Reshaping a nanobody against a phage protein

The target is a phage protein, or possibly one domain of it: MSKIARFSYKALATIYPVTHDDWTNADVYGAPYLINCAWERTDGTATDTNGNEVSNTITVFTELLHNMQPVQRPKNGWMIATGDTTNISDPLVAGANVITGIVEWDMSMFNDTPDYKIVTGG

The starting binder is a nanobody: QVQLVESGGGLVQAGGSLRLSCAASGRTDNIAYMGWFRQAPGKEREFVAVVFIVTGRTDYAHSVKGRFTISRDNAKNTVYLQMNSLKPEDTAVYYCAVLIVTPSGDGYYYWGQGTQVTVSS

Folding the sequences together gives this model.
């Protein structure tokens, strides 16, 4: 873990794995897990596919660590909530947003682990 | 690593009722759903009913809605299928299934051996 991450990434976020099941044509959720991060909230208003307004999109910056230990890298379509919501198994109840993009930034020039930018939508 | 044991099948007259049960054992800590599927001779296996563990939601195939009810006993990792108003077309081998979602987000299906349900006219 880099010195920058320890000072900058003191917040928590909770990631919810998601898998699509062809038999039931439904998304199903795995066990949530924590990351250390810094996050920002965008207060803009957007419209979902059902015509409902959605807000509170978040961008999360992280090295994908929790307590200095590597965690599972998330995938697009998984969900993420700010704070520790691991006691809430349903990501919709936890207020989680869908991950729509993950950007990796190589920090090897600084002898450091990669930084990730996780963006959400919807 | 998950074992499923079905029970409750048998022969019943049309209009009758049966209750199937399925107990899961082994590594059950990441079960995402438990459900029932069926296969009649010469036909493909088809979805019947499911309970999603995280949300508690249930879903049913159109052909069984209003007649079949899935329920679950969390303490025993057991799912039940109450089948009412049975019809000859419900005759099939009924399979219990679970979907396990790993920490990496991969899904694995485990199937029981099946129990025969025969509905006579």
């Amino acid at each position: 873990m880099s010195k920058i991450a320890r000072f900058s990434y003191k917040a928590l976020a909770t990631i919810y794995p998601v898998t699509h099941d062809d038999w039931t044509n439904a998304d199903v959720y795995g066990a949530p897990y924590l990351i250390n991060c810094a996050w920002e909230r965008t207060d803009g208003t957007a419209t979902d596919t059902n015509g409902n307004e959605v807000s509170n999109t978040i961008t999360v910056f992280t090295e994908l660590l929790h307590n200095m230990q590597p965690v599972q890298r998330p995938k697009n379509g998984w969900m993420i909530a700010t704070g520790d919501t691991t006691n809430i198994s349903d990501p919709l109840v936890a207020g989680a947003n869908v991950i729509t993009g993950i950007v990796e930034w190589d920090m090897s020039m600084f002898n450091d682990t990669p930084d990730y930018k996780i963006v959400t939508g919807g | 690593q998950v074992q499923l044991v079905e029970s409750g099948g048998g022969l019943v007259q049309a209009g009758g009722s049966l209750r199937l049960s399925c107990a899961a054992s082994g590594r059950t800590d990441n079960i995402a759903y438990m459900g029932w599927f069926r296969q009649a001779p010469g036909k493909e296996r088809e979805f019947v009913a499911v309970v999603f563990i995280v949300t508690g939601r249930t879903d049913y195939a159109h052909s069984v809605k209003g007649r079949f009810t899935i329920s679950r006993d969390n303490a025993k990792n057991t799912v039940y299928l109450q089948m009412n108003s049975l019809k000859p077309e419900d005759t099939a081998v009924y399979y219990c299934a679970v979907l396990i979602v790993t920490p990496s987000g991969d899904g694995y299906y485990y199937w029981g051996q099946g129990t025969q349900v025969t509905v006579s006219s």

The site centres on target residues 17 to 31, where strands flank a loop carrying W23 and T24. Acidic D21 and nonpolar V28 sit on those strands, while Q72, K75, W78, S89 and D90 complete the target surface. Numbering is sequential along each chain and follows no antibody scheme.

All structures and binding effects here are computed predictions, with no experimental measurement behind them. Each round makes substitutions in the best design so far, within the nanobody's binding loops, CDR1, CDR2 and CDR3.

Round 1. Problem: What is the expected effect of S104N/G105Y on binding? Solution: It is expected to diminish binding greatly. In CDR3, S104 grazes target Q72, K75 and W78, while G105 makes a backbone hydrogen bond to target T19. The variant cannot be placed reliably on the target. Glycine may allow a backbone shape that tyrosine resists, but either substitution could be responsible. The starting design stays.

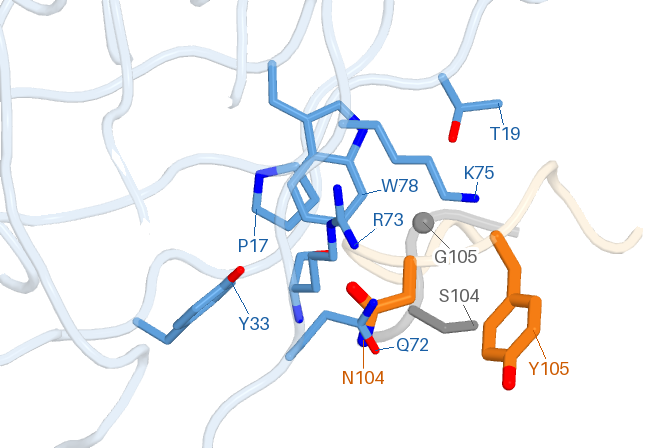
S104N/G105Y laid onto the earlier pose, with old side chains gray, new ones orange, and target P17, T19, Y33, Q72, R73, K75 and W78 blue. Here and below, any dashes link polar atoms that lie close in one sampled model; some don't hold up in repeat predictions, and the text doesn't count them.

Round 2. Problem: True or false: with S104I, the nanobody no longer binds as well as the best design so far. Solution: True, it is predicted to bind far less well. Serine only brushes target Q72, K75 and W78, yet isoleucine leaves no convincing bound arrangement and is dropped. Such light contacts explain little, though this part of CDR3 may need a small residue.

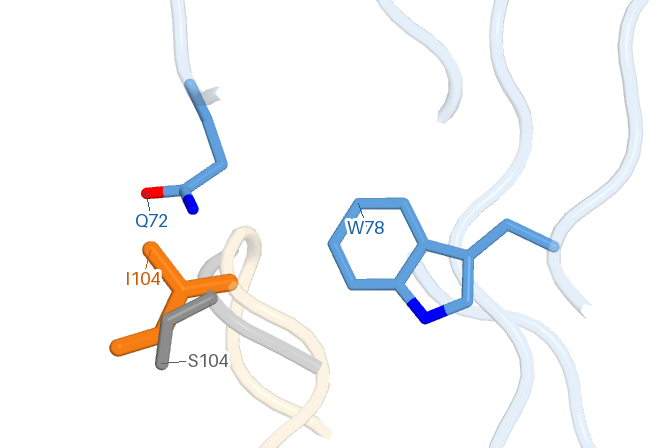
S104I beside target Q72 and W78.

Round 3. Problem: Is binding gained or reduced with Y33K/I100V? Solution: Sharply reduced, in the prediction. Y33 in CDR1 hydrogen-bonds to target D21 and rests against D21 and T24, while I100 in CDR3 has no lasting target contact. Lysine might seem a natural partner for aspartate, but no dependable complex emerges. The pair is discarded without revealing which substitution does the harm.

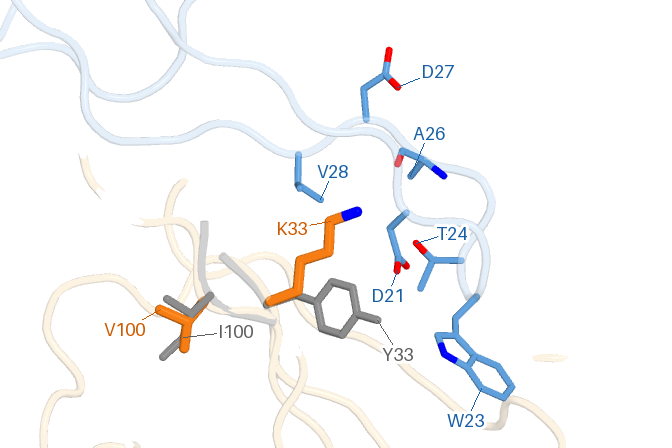
Y33K/I100V laid onto the earlier pose, with target D21, W23, T24, A26, D27 and V28.

Round 4. Problem: After L99E, how well does this nanobody bind? Solution: Probably far less well, according to the model. L99 in CDR3 lies against target D21 and V28, and with glutamate the nanobody's placement becomes uncertain. A negative charge is plausibly unwelcome between an acid and a nonpolar side chain. Leucine stays.

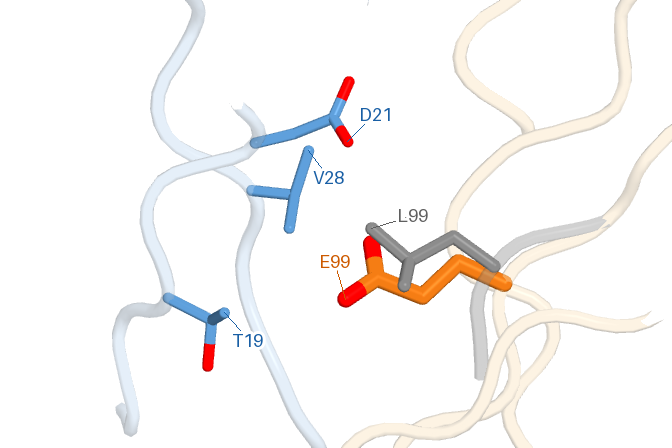
L99E overlaid on the earlier pose, near target D21 and V28.

Round 5. Problem: Suppose someone swaps in V101S. Is that an upgrade for binding? Solution: No, a large predicted downgrade. V101 in CDR3 nestles against target T19 and G30, whereas the serine variant finds no clear seat. Smaller and more polar, serine probably cannot supply the same close packing, so valine is retained.

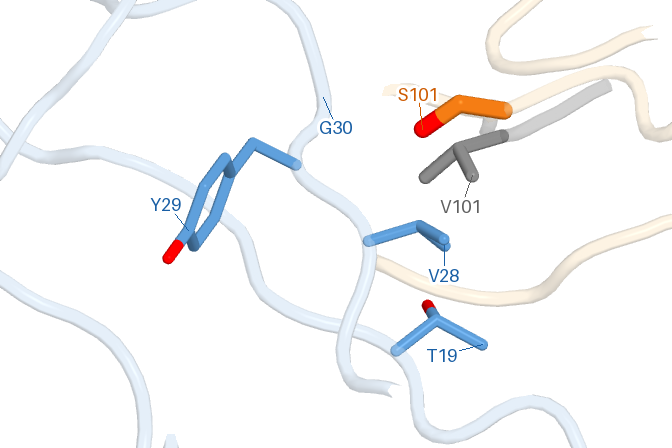
V101S laid onto the earlier pose, with target T19, V28, Y29 and G30.

Round 6. Problem: What is Y109F expected to do to binding? Solution: Diminish it severely. Y109 in CDR3 hydrogen-bonds to target D21 and presses against D21 and W23. Phenylalanine keeps the ring and lacks only the hydroxyl, yet it yields no trustworthy complex. This suggests that the hydrogen bond is an important anchor, and tyrosine remains.

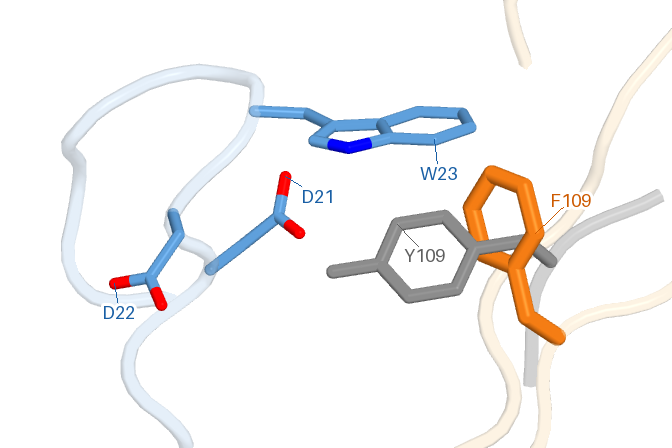
Y109F beside target D21, D22 and W23.

Round 7. Problem: True or false: V54F leaves the nanobody binding less well than the best design so far. Solution: True, and by a wide predicted margin. V54 in CDR2 touches target Y29, S89 and D90. With phenylalanine, the model cannot settle on a binding position, perhaps because the ring is too bulky for a space that accommodates valine. The substitution is set aside.

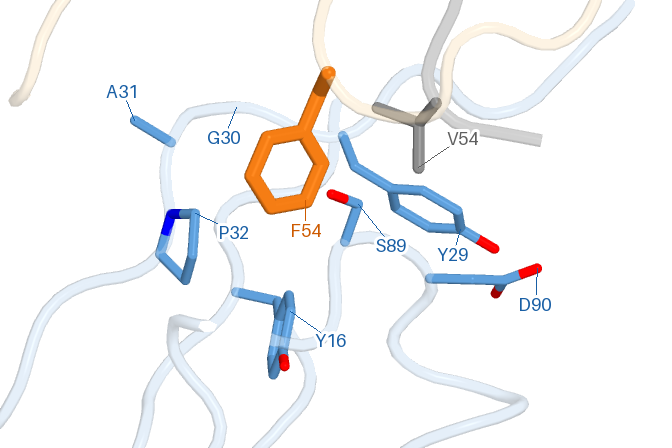
V54F among target Y16, Y29, G30, A31, P32, S89 and D90.

Round 8. Problem: Is binding gained or reduced with A32V/S104M? Solution: Predicted binding is greatly reduced. A32 in CDR1 meets target V28, and binder S104 skims target Q72, K75 and W78. Both side chains grow, and the bound arrangement becomes unreliable. Crowding would fit the other results at position 104, but A32V may also contribute. Neither is kept.

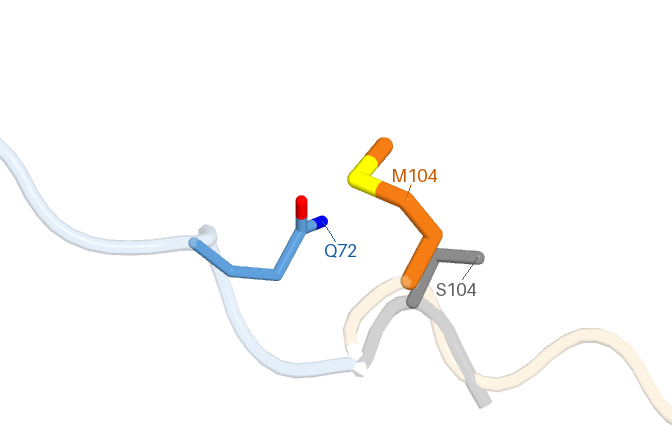
S104M near target Q72.

Round 9. Problem: After Y33T, how well does this nanobody bind? Solution: Probably better than before, the model says. The CDR1 tyrosine gives up its hydrogen bond to target D21 and its packing against D21 and T24, while threonine only grazes target V28. These contacts do not explain the gain, although a shorter side chain might let neighbouring residues settle more comfortably. The Y33T variant becomes the best design so far.

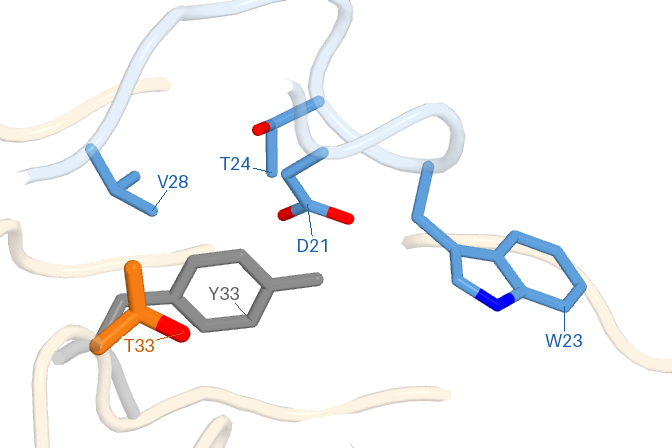
Y33T with target D21, W23, T24 and V28.

Round 10. Problem: Would swapping in V101I/P103W be an upgrade for binding? Solution: No, a steep computed downgrade. In CDR3, V101 sits against target T19 and G30, and P103 lightly touches target P17, Q72 and W78. The variant has no well-defined position on the target. Added bulk or the loss of proline's rigidity could disturb the loop, and the pair is rejected.

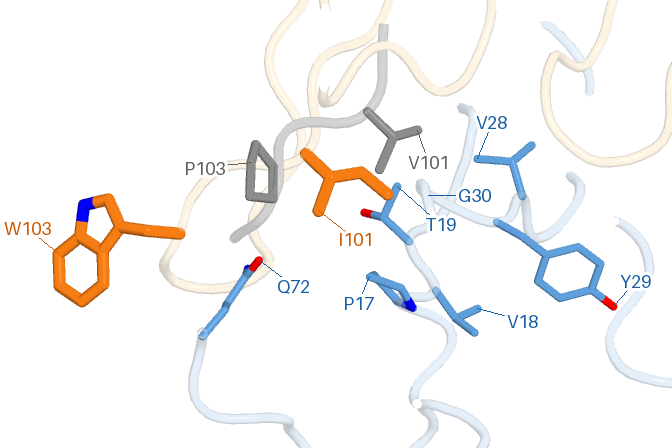
V101I/P103W with target P17, V18, T19, V28, Y29, G30 and Q72.

Round 11. Problem: In short, what is the expected effect of Y109G? Solution: It is expected to weaken binding drastically. Glycine removes both the hydroxyl that bonds to target D21 and the ring that lies against D21 and W23, and no credible complex results. Together with Y109F, this suggests that the position needs the whole tyrosine, which stays.

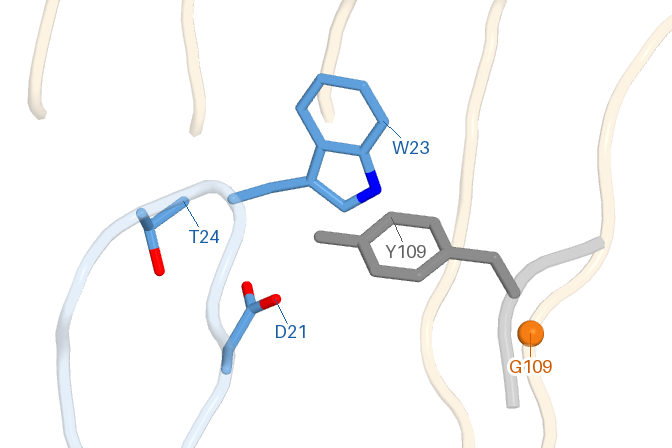
Y109G overlaid on the earlier pose, beside target D21, W23 and T24.

Round 12. Problem: True or false: with I100V/G107P, binding falls short of the best design so far. Solution: True, it is predicted to fall far short. In CDR3, I100 makes no consistent target contact and G107 just brushes target T19, yet the variant cannot be positioned with confidence. Lost contacts hardly account for that. Proline may distort the loop, though I100V is never tested alone. Both are dropped.

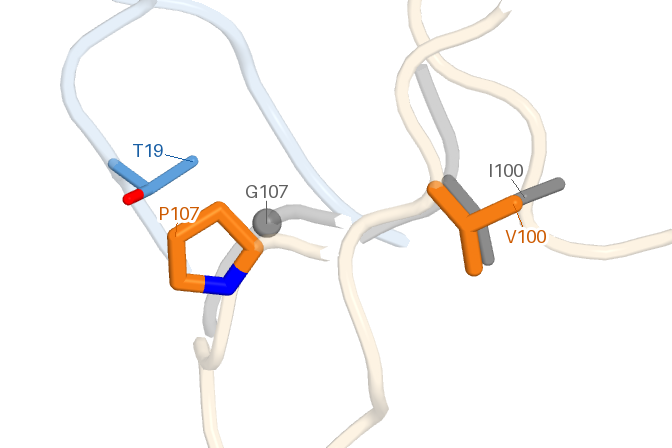
I100V/G107P with target T19.

Round 13. Problem: Is binding gained or reduced with L99P/P103I? Solution: Heavily reduced, in the model. Binder L99 contacts target D21 and V28, while binder P103 skims target P17, Q72 and W78. Afterwards the binding geometry is unresolved. Adding one proline and removing another could reshape CDR3, but the effects cannot be separated, and neither carries forward.

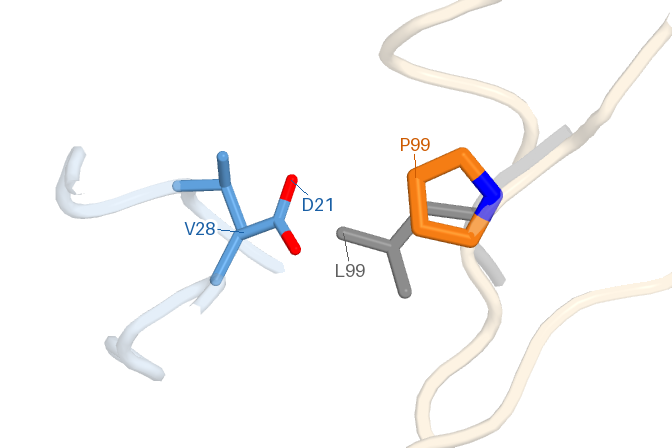
L99P laid onto the earlier pose, near target D21 and V28.

Round 14. Problem: After F52I/Y108E, how well does this nanobody bind? Solution: Probably better than before, by prediction. In CDR2, F52 lies against target A26 and V28, whereas I52 meets target T24 and V28. Position 108 in CDR3 has no steady contact before or after. Elsewhere, binder T33 gains a hydrogen bond to target D21, binder R57 gains one to the target's T24 backbone, and binder A97 reaches target W23. Binder F47, V54 and L99 lose their packing against target T24, Y29 and V28, respectively. The interface appears to shift toward better polar pairing, though neither substitution can take sole credit. Both join Y33T in the best design so far.

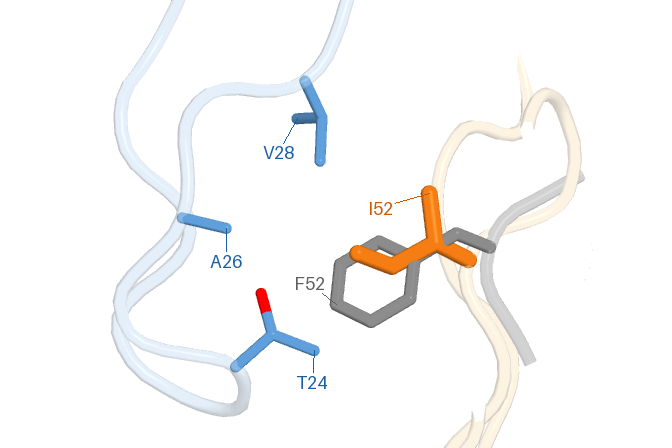
F52I beside target T24, A26 and V28.

Round 15. Problem: Suppose R57L/A97T is swapped in. Is that an upgrade? Solution: No, a predicted downgrade. R57 in CDR2 hydrogen-bonds to the target's T24 backbone, and A97 in CDR3 touches target W23. Neither replacement holds a target contact, and binder T33 also loses its bond to target D21. Leucine's side chain cannot donate a hydrogen bond, and threonine may fit poorly beside the tryptophan, so either could matter. The pair is left behind.

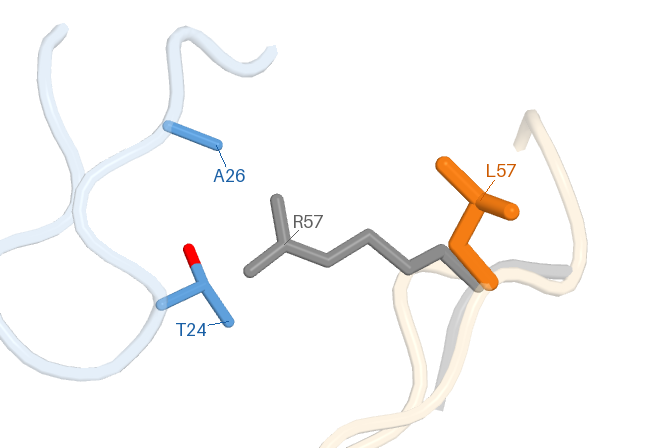
R57L near target T24 and A26.

Round 16. Problem: What is the expected effect of V101I alone? Solution: It is expected to diminish binding. Binder V101 now rests against target T19, Y29 and G30. Isoleucine keeps those contacts and adds target V28, so lost contacts cannot be the explanation. Its extra carbon may nudge CDR3 out of a comfortable fit. With serine also disfavored, valine seems well sized here, and it stays.

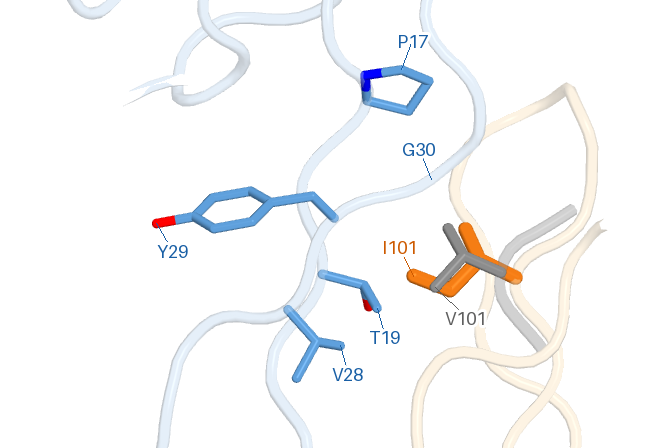
V101I with target P17, T19, V28, Y29 and G30.

The best design overall comes from round 14 and carries Y33T/F52I/Y108E. It is predicted to bind far better than the start, with moderate confidence in the modelled interface.

Its sequence is: QVQLVESGGGLVQAGGSLRLSCAASGRTDNIATMGWFRQAPGKEREFVAVVIIVTGRTDYAHSVKGRFTISRDNAKNTVYLQMNSLKPEDTAVYYCAVLIVTPSGDGEYYWGQGTQVTVSS

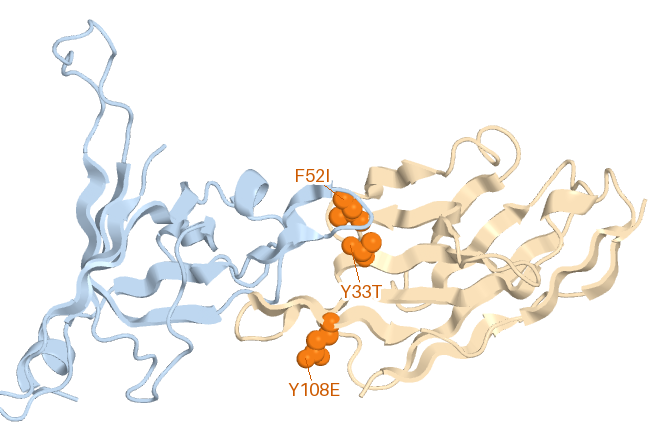
The final complex, with the target pale blue, the binder pale orange and the side chains of Y33T/F52I/Y108E as orange spheres.

So what does this target want from a binder? Around target D21, the predictions favor neutral hydrogen-bond donors: tyrosine at binder position 109, whose hydroxyl appears crucial, and a short threonine at 33, with nonpolar leucine alongside at 99. Target W23 is covered by binder F37, A97, Y109 and W111, a largely aromatic surface, although F37 and W111 are never varied. Target T24 takes nonpolar packing from binder V50 and I52, and its backbone takes a hydrogen bond from binder R57.

Elsewhere, the predictions favor compact side chains. Binder A32 meets target V28, binder V54 meets target S89 and D90, and binder V101 fits against target T19, Y29 and G30. The small CDR3 residues S104 and G105 make backbone hydrogen bonds to target K75 and T19, respectively.

The clearest things to avoid in the binder are an acid at 99, loss of the hydroxyl at 109, extra bulk at 54 or 104, and either serine or isoleucine at 101. Adding or removing CDR3 prolines also looks risky, though that evidence comes only from paired substitutions. Across this site, the predictions favor modestly sized nonpolar side chains around well-placed hydrogen bonds.